Interviewer: The target is a DUF2258 domain-containing protein from Thermogladius, possibly a single domain of it: MSVVKTGPVRLSGYAIKLRKVVNASVSTALKNRPEVSKKDVQKKVNEVLTNLNRVIYQVLVEKYMAPKDAIVNIELEYELVDTEFKIKNLKVDLYELNTSISEEATAELKKILEIGA

The starting binder is an antibody Fv: VH: DVQLQESGPSLVKPSQTLSLTCSVTGDSVTSRGWSWIRKFPGNRLEYMGYVLKGGLTFYNPSLKSRISITRDTSKNQYYLDLNSVTTEDTATYYCANNFLDYWGQGTLVTVSA VL: DIVLTQSPATLSVTPGNSVSLSCRASQSIDKYLHWYQQKSHESPRLLIKFADDLESGIPSRFSGSGSGTDFTLSINSVETEDFGMYFCQQGLEPPLTFGGGTKLEIK

A model of the two together, with the target as the first chain:
């Protein structure tokens, strides 16, 4: 059972980042499993991630109308059994600008640092 | 092995709805995701949309509210409906799985008055 | 939308020679690039997935390379059955898009 996180990335780049972090995690997991075909695992990972990326896009971009420059963090828990790559859990964090808090914090920091008016 | 076959009219009049059927054999229509692709005269391919294994759909924005993709598990088929067609919708229509490694033979649909 | 530009539009070759077909993406698509062959009166056939993964049953004279924005399909020692259209397709993000194609024809 392994967990990977993209960390905060733009919605326009989540699929690329997700593939990178999953491939790195799988590569590490396979170091101790020389009997498992790396090519076969990679083929399965590519198929599973292709489908997952389409579902994520449909939900975030189409259903919830998130802009492509929005920031997301995707956390994926997976299991690797022989050459099978199975998603066990998924968490998606969608970040938005909090204008009210941002403006208040900016004003307070400028006051503390004696910047501007 | 999975096999796909398109069926439907070869001629449709402008403003009508183009309705096509893809018959799936060798697998359940609910066990995979399925796509519709079309090829225009001049060899330009367009990915029209897809349905995921779980039933969620995606439609190319160029087709917006004109397109619908549905499934019928009892007949093991999935469908394309394209509303309000014009002569610009004349194309060869293909059904395929979402990974595009299985394709139907294609069916030419001409939109003409 | 991610635009895929294929070049050349037409490539004339004598059987036995080798060729390379180009596909360029308008933004990075990583390895999410797939290659298809379509002969006259046939459906498209998947040749290569994820830029360089040769599909089962495809002859080894076909190979792919690239990542990011620049991709190449290579055919070593072209055979007469290889003539037809070649398309690239991006699978990174909807709307999924195809390149304009390269026609491979006999010289």
């Amino acid at each position: 059972m392994s967990v990977v996180k993209t960390g905060p990335v733009r919605l326009s780049g989540y699929a690329i980042k997700l593939r990178k972090v999953v491939n790195a995690s799988v590569s590490t997991a396979l170091k101790n499993r020389p009997e498992v075909s790396k090519k076969d695992v990679q083929k399965k990972v590519n198929e599973v991630l292709t489908n997952l990326n389409r579902v994520i896009y449909q939900v975030l971009v189409e259903k919830y109308m998130a802009p492509k420059d929005a920031i997301v963090n995707i956390e994926l828990e997976y299991e690797l059994v022989d050459t099978e790559f199975k998603i066990k859990n998924l968490k998606v964090d969608l970040y938005e600008l909090n204008t009210s808090i941002s403006e208040e914090a900016t004003a307070e920091l400028k006051k503390i640092l004696e910047i501007g008016a | 092995d999975v096999q796909l076959q398109e069926s439907g009219p070869s001629l449709v009049k402008p403003s009508q709805t183009l309705s096509l059927t893809c018959s799936v054999t060798g697998d359940s229509v609910t066990s995979r995701g399925w796509s519709w692709i079309r090829k225009f005269p001049g060899n330009r391919l367009e990915y029209m949309g897809y349905v995921l294994k779980g039933g969620l759909t995606f439609y190319n924005p160029s087709l917006k509210s004109r397109i619908s993709i549905t499934r019928d598990t009892s007949k093991n088929q999935y469908y394309l409906d394209l509303n309000s067609v014009t002569t610009e919708d004349t194309a060869t229509y293909y059904c395929a799985n979402n990974f595009l490694d299985y394709w139907g033979q294609g069916t030419l649909v001409t939109v003409s008055a | 939308d991610i635009v895929l530009t294929q070049s050349p539009a037409t490539l004339s070759v004598t059987p036995g020679n080798s060729v390379s077909l180009s596909c360029r993406a308008s933004q990075s698509i990583d390895k999410y690039l797939h290659w298809y062959q379509q002969k006259s009166h046939e459906s498209p056939r998947l040749l290569i997935k994820f830029a360089d993964d040769l599909e089962s049953g495809i002859p080894s004279r076909f190979s792919g390379s690239g990542s990011g924005t620049d991709f190449t399909l290579s055919i070593n020692s072209v055979e007469t059955e290889d003539f037809g259209m070649y398309f690239c397709q991006q699978g990174l993000e909807p709307p999924l898009t195809f390149g304009g194609g390269t026609k491979l024809e006999i010289k």

Where does it sit?

Designer: On a mostly helical surface, including target I16, R19 and the stretch from K39 to E62, plus K68 in a loop. Its heavy chain (HC) and light chain (LC) are each numbered sequentially. All structures and binding changes here are computed, not measured.

Interviewer: Each variant builds on the best design so far, the incumbent. Take LC G91S, in CDR-L3, where the glycine has no steady target contact. Beneficial, detrimental or neutral?

Designer: Detrimental, by prediction. Serine finds no steady contact either, so the contacts don't explain the decline.

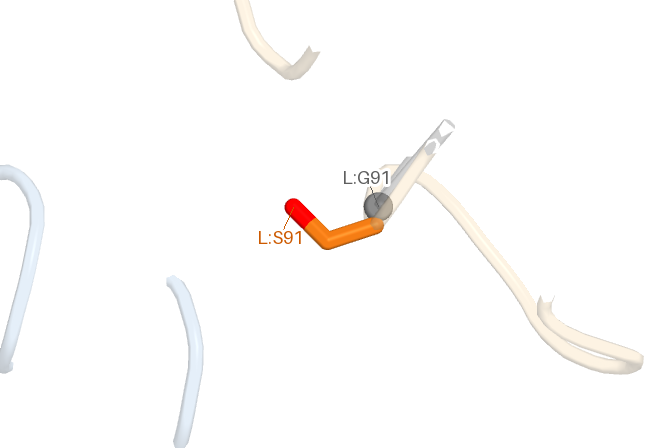
LC G91S, with the old residue gray and the new orange; target residues, blue in these close-ups, are too distant to appear. Throughout, dashed lines are the polar contacts of just the one model drawn; only those that persist from model to model count as bonds in the text.

Interviewer: HC N98 has a backbone hydrogen bond with target R54, LC L92 packs against target I16, and LC P94 has packing and a backbone hydrogen bond with target Y57. Would HC N98E with LC L92A and P94D hurt the grip?

Designer: Yes, predicted binding weakens sharply, and no reliable pose emerges. Lost nonpolar packing may contribute, but the edits can't be separated.

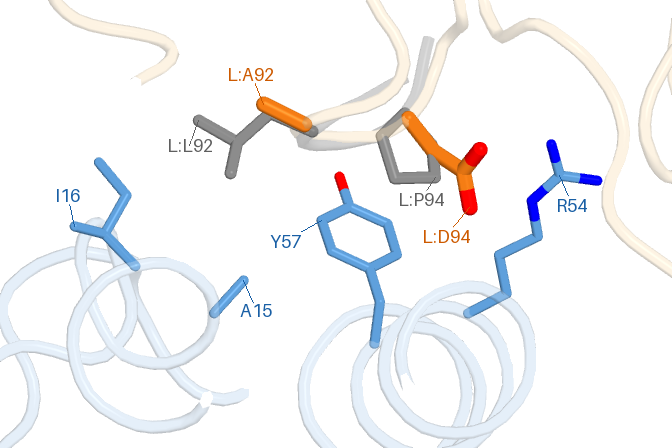
LC P94D and L92A, overlaid on the incumbent's pose, near target A15, I16, R54 and Y57.

Interviewer: LC Y32 lies against target R19 and hydrogen-bonds to N53, LC P94 meets target Y57, and LC L96 grazes target R54. Would LC Y32D, P94A and L96I be worth keeping?

Designer: No, modelled binding falls steeply, leaving the placement uncertain. Aspartate lacks tyrosine's ring and reach, though any of these edits could be responsible.

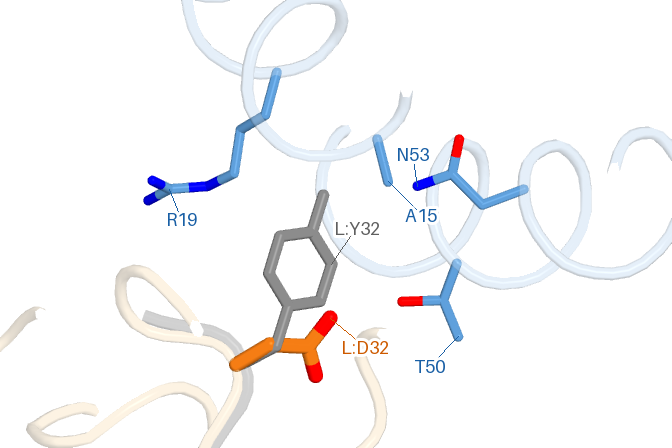
LC Y32D, overlaid on the incumbent's pose, near target A15, R19, T50 and N53.

Interviewer: HC L56 brushes target V55, Q58 and V59. LC S28 brushes target I16, where LC L92 packs. Would HC L56W with LC S28F and L92F outcompete the incumbent?

Designer: No, it is predicted to lose badly, with no dependable pose. The added rings may collectively crowd the interface.

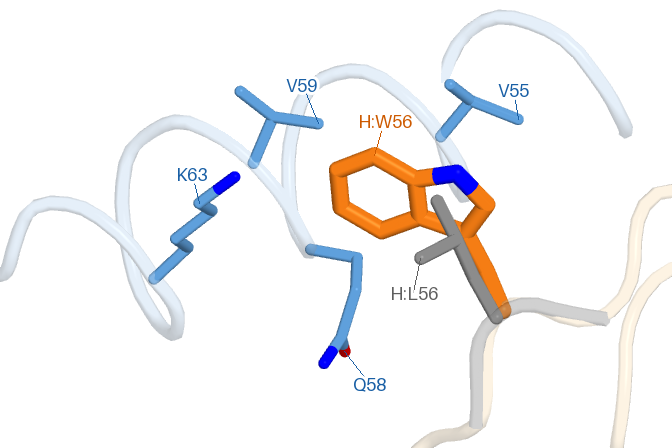
HC L56W, overlaid on the incumbent's pose, near target V55, Q58, V59 and K63.

Interviewer: HC F99, in CDR-H3, rests on target E47 and T50. Does F99L hurt binding?

Designer: Yes, severely in the prediction, which no longer settles on a pose. Leucine is hydrophobic too, but its shorter, branched shape may fit this spot poorly.

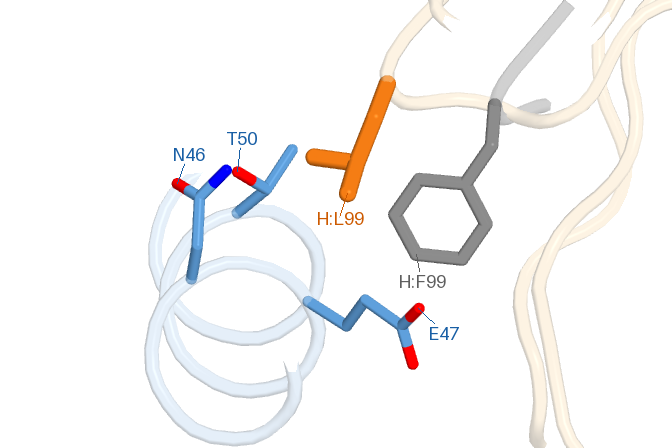
HC F99L beside target N46, E47 and T50.

Interviewer: LC L96, in CDR-L3, only skims target R54. Is L96M worth pursuing?

Designer: Not for binding, which is predicted to stay about the same. Methionine packs against R54, HC Y47 hydrogen-bonds to that arginine, and LC K49 gains a salt bridge to target E47. These additions bring no clear benefit, so leucine stays.

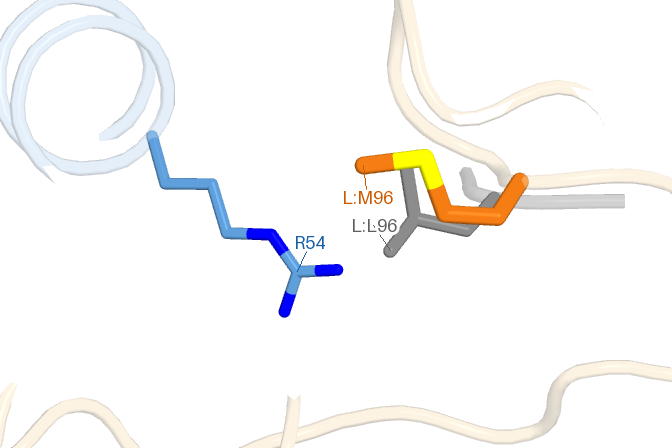
LC L96M beside target R54.

Interviewer: HC L52 contacts target R54 and V55, while HC F58 and LC P94 meet target Y57. How would you label HC L52V and F58Y with LC P94L?

Designer: Strongly detrimental, as computed, and the pose becomes unreliable. Changing both partners of Y57 might disturb that patch, but no edit is isolated.

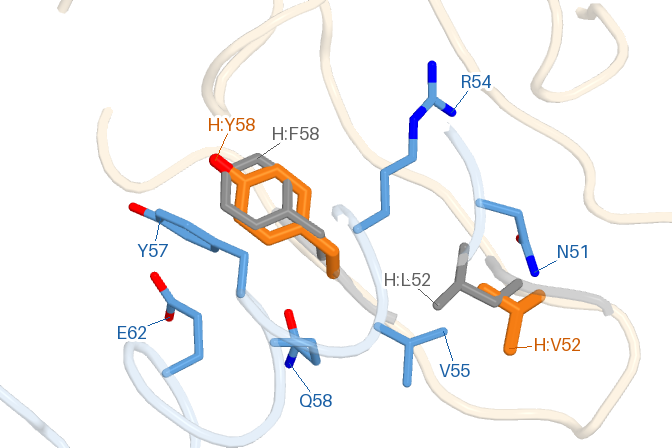
HC L52V and F58Y, overlaid on the incumbent's pose, near target R54, V55, Y57 and Q58.

Interviewer: HC N98 has its backbone bond with target R54, LC D53 in CDR-L2 lies against target K43, and LC G91 makes no steady contact. Would HC N98D with LC D53F and G91S hurt the grip?

Designer: No, predicted binding improves, and this becomes the incumbent. HC D98 keeps the backbone bond, LC F53 packs on target K39 and K43, and LC S91 grazes target T50. LC Y32 also gains target T50, while LC K49 and F50 engage target E47.

Plausibly aspartate complements the arginine's charge and phenylalanine covers the lysines' hydrocarbon stems. No edit earns individual credit, and G91S alone was unfavorable.

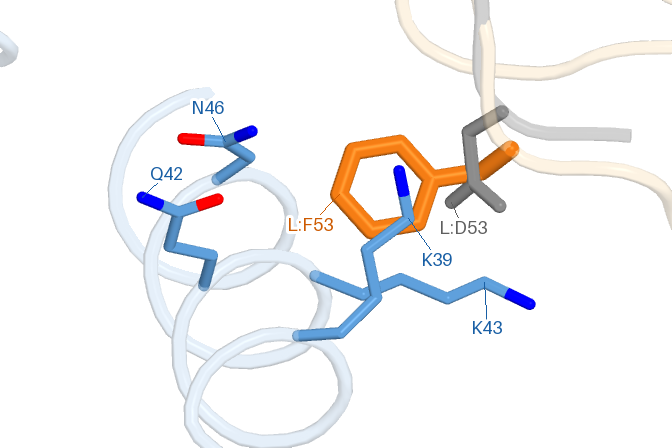
LC D53F beside target K39, Q42, K43 and N46.

Interviewer: HC F99 still rests on target E47 and T50. Would F99M be worth keeping?

Designer: Not especially; expected binding barely changes, so phenylalanine stays. Methionine holds both contacts, perhaps through reach and flexibility that leucine lacks, although leucine was tried in the earlier background.

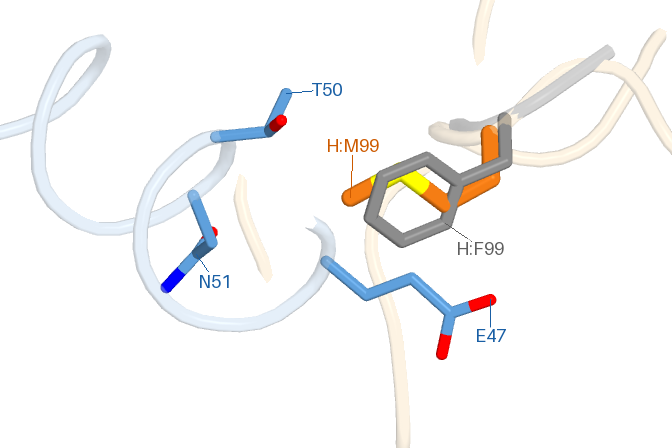
HC F99M beside target E47, T50 and N51.

Interviewer: LC Y32 now touches target R19, T50 and N53, LC S91 grazes target T50, and LC L92 meets target I16. Would LC Y32I, S91A and L92R outcompete the incumbent?

Designer: No, it should trail far behind, and its computed placement is doubtful. Isoleucine cannot supply tyrosine's hydrogen bond, and the new arginine may repel target R19, but neither cause is established.

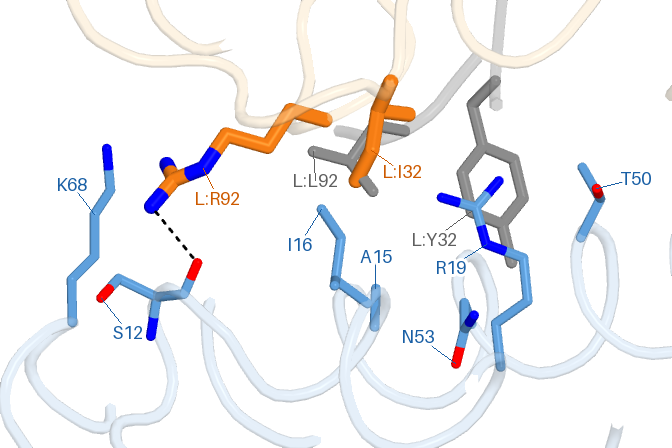
LC Y32I and L92R near target I16, R19, T50, N53 and K68.

Interviewer: LC F50 covers target N46 and E47, LC D52 forms a salt bridge with target K39, and LC S91 skims target T50. Do LC F50L, D52R and S91R hurt binding?

Designer: Yes, heavily by prediction, with no trustworthy pose. Adding arginines opposite a surface carrying K39, K43 and R54 could cause repulsion, and the lost ring may matter too.

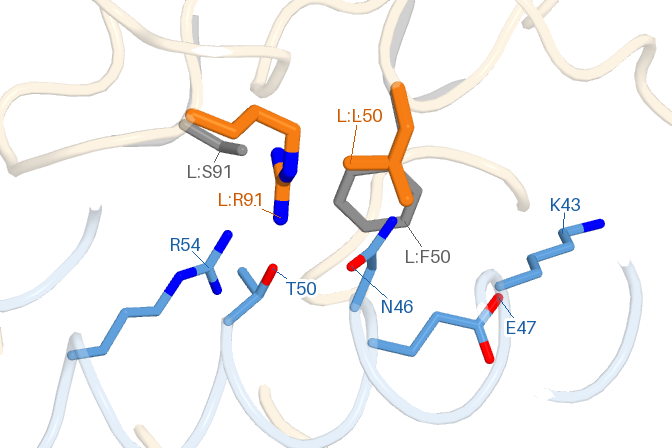
LC F50L and S91R, overlaid on the incumbent's pose, near target K43, N46, E47, T50 and R54.

Interviewer: HC F99 packs on target E47 and T50, LC F53 on target K39 and K43, and LC L92 on target I16. Is HC F99D with LC F53E and L92Y worth pursuing?

Designer: No, it is predicted to bind far worse, without a settled pose. Both phenylalanines become acids, one facing target E47, which may be part of the cost.

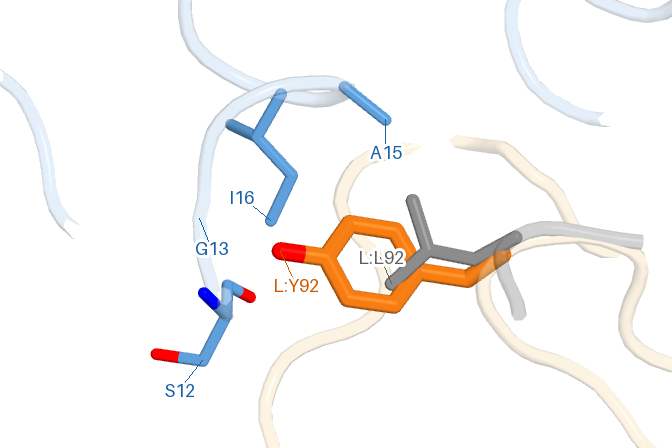
LC L92Y, overlaid on the incumbent's pose, near target S12, G13, A15 and I16.

Interviewer: LC I29, in CDR-L1, has no steady target contact. Which label fits I29V?

Designer: Beneficial, by prediction, and it joins the incumbent. Valine makes no steady contact either, so the interface offers no explanation. It might subtly reposition the loop carrying LC D30 and Y32.

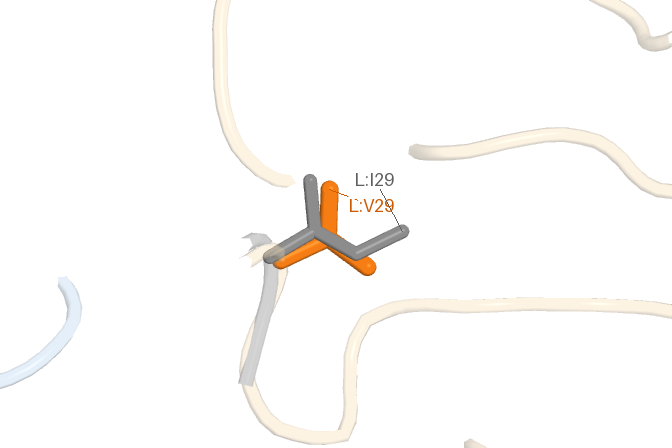
LC I29V, with no target residue close enough to draw.

Interviewer: HC Y50, in CDR-H2, packs against target R54. Would Y50I hurt the grip?

Designer: Yes, modelled binding weakens greatly. Isoleucine still touches R54, but HC D98 loses its backbone bond there, and LC D30 stops packing on target R19. The flat ring may brace the arginine and steady the wider interface.

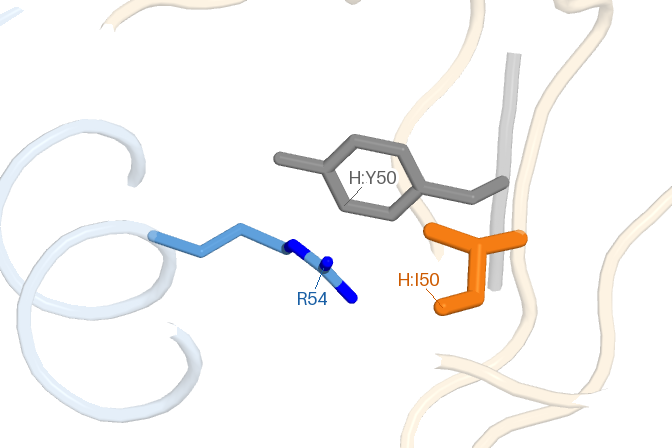
HC Y50I beside target R54.

Interviewer: LC L96 still only brushes target R54. Would L96W be worth keeping?

Designer: Yes, predicted binding improves, making this the incumbent. Tryptophan packs on target T50 and R54. HC D98 trades its backbone bond for a salt bridge to R54, HC Y50 hydrogen-bonds to target Q58, and LC E93 packs on target Y57, though LC L92 leaves target I16. The broad ring probably fills space that leucine and methionine cannot.

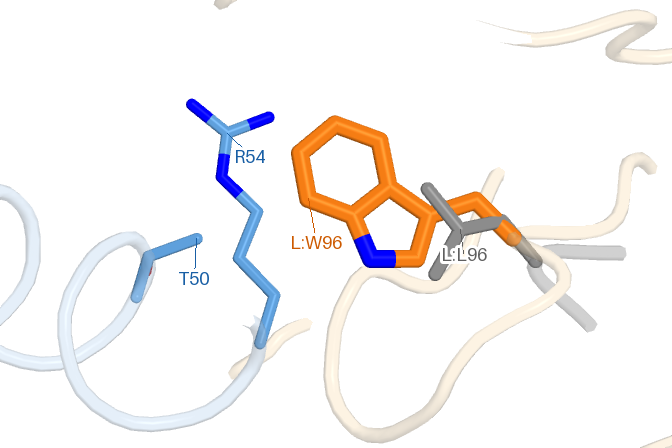
LC L96W beside target T50 and R54.

Interviewer: With LC W96 spanning target T50 and R54, would W96H outcompete the incumbent?

Designer: No, it is expected to lose. Histidine keeps R54 but misses T50. The HC Y50 bond to target Q58 goes, as does packing by HC F58 on target E62 and LC P94 on target R54. HC L52 gains target V55, and the earlier HC D98 backbone bond and LC L92 contact with target I16 return. A smaller ring apparently cannot span the site.

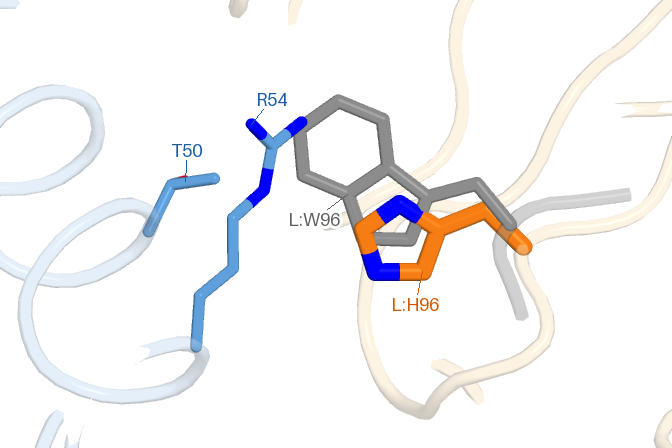
LC W96H beside target T50 and R54.

Interviewer: HC D98 pairs with target R54, LC F50 covers target N46 and E47, and LC L92 now meets target A15. Does HC D98I with LC F50I and L92M hurt binding?

Designer: Yes, the predicted loss is large and the pose unresolved. A charge partner and an aromatic face disappear together, so the blame can't be divided.

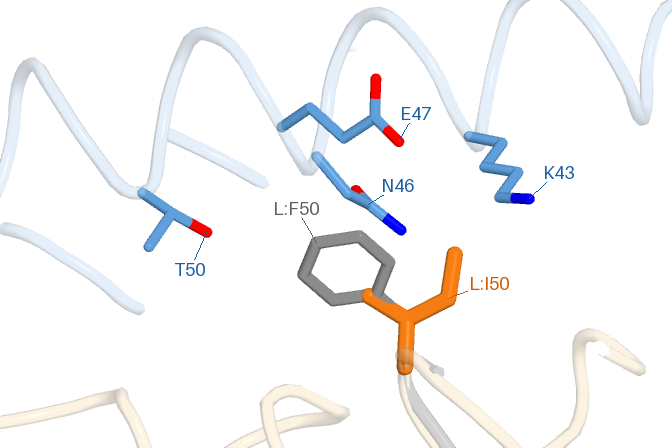
LC F50I, overlaid on the incumbent's pose, near target K43, N46, E47 and T50.

Interviewer: Which design is best overall?

Designer: The one carrying HC N98D and LC I29V, D53F, G91S and L96W: VH: DVQLQESGPSLVKPSQTLSLTCSVTGDSVTSRGWSWIRKFPGNRLEYMGYVLKGGLTFYNPSLKSRISITRDTSKNQYYLDLNSVTTEDTATYYCANDFLDYWGQGTLVTVSA VL: DIVLTQSPATLSVTPGNSVSLSCRASQSVDKYLHWYQQKSHESPRLLIKFADFLESGIPSRFSGSGSGTDFTLSINSVETEDFGMYFCQQSLEPPWTFGGGTKLEIK

It is predicted to bind far better than the start, with a confidently modelled interface.

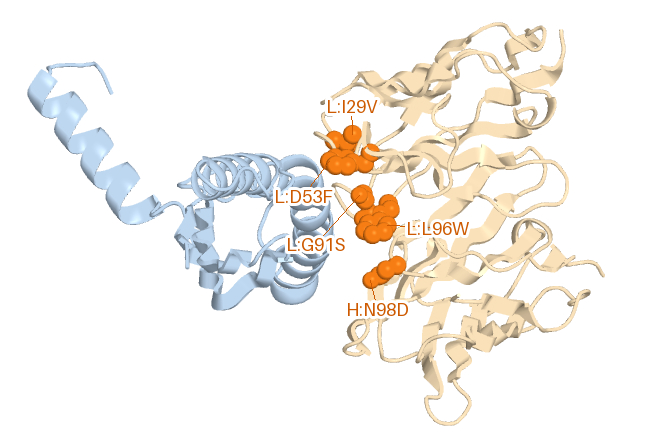
The final complex, with target pale blue, binder pale orange and side chains differing from the start as orange spheres.

Interviewer: What does this target want from a binder?

Designer: The predictions favor surrounding target R54 with tyrosine at HC 50, tryptophan at LC 96 and aspartate at HC 98. Against target E47 and T50, HC 99 suits phenylalanine or methionine. Valine is favored at LC 29, away from the interface.

Less directly tested are the rings of LC Y32, F50 and F53 along the target helices, LC P94 against target Y57, and HC F58 against target Q58 and E62. Opposite charges complete the modelled interface: LC D30, K49, E55 and E93 pair with target R19, E47, K43 and K68, respectively.

The predictions argue against isoleucine at HC 50, leucine at HC 99 and histidine in place of LC W96. More tentatively, since those edits came in groups, they discourage stripping the other rings, replacing LC P94 or adding arginines opposite the target's basic residues.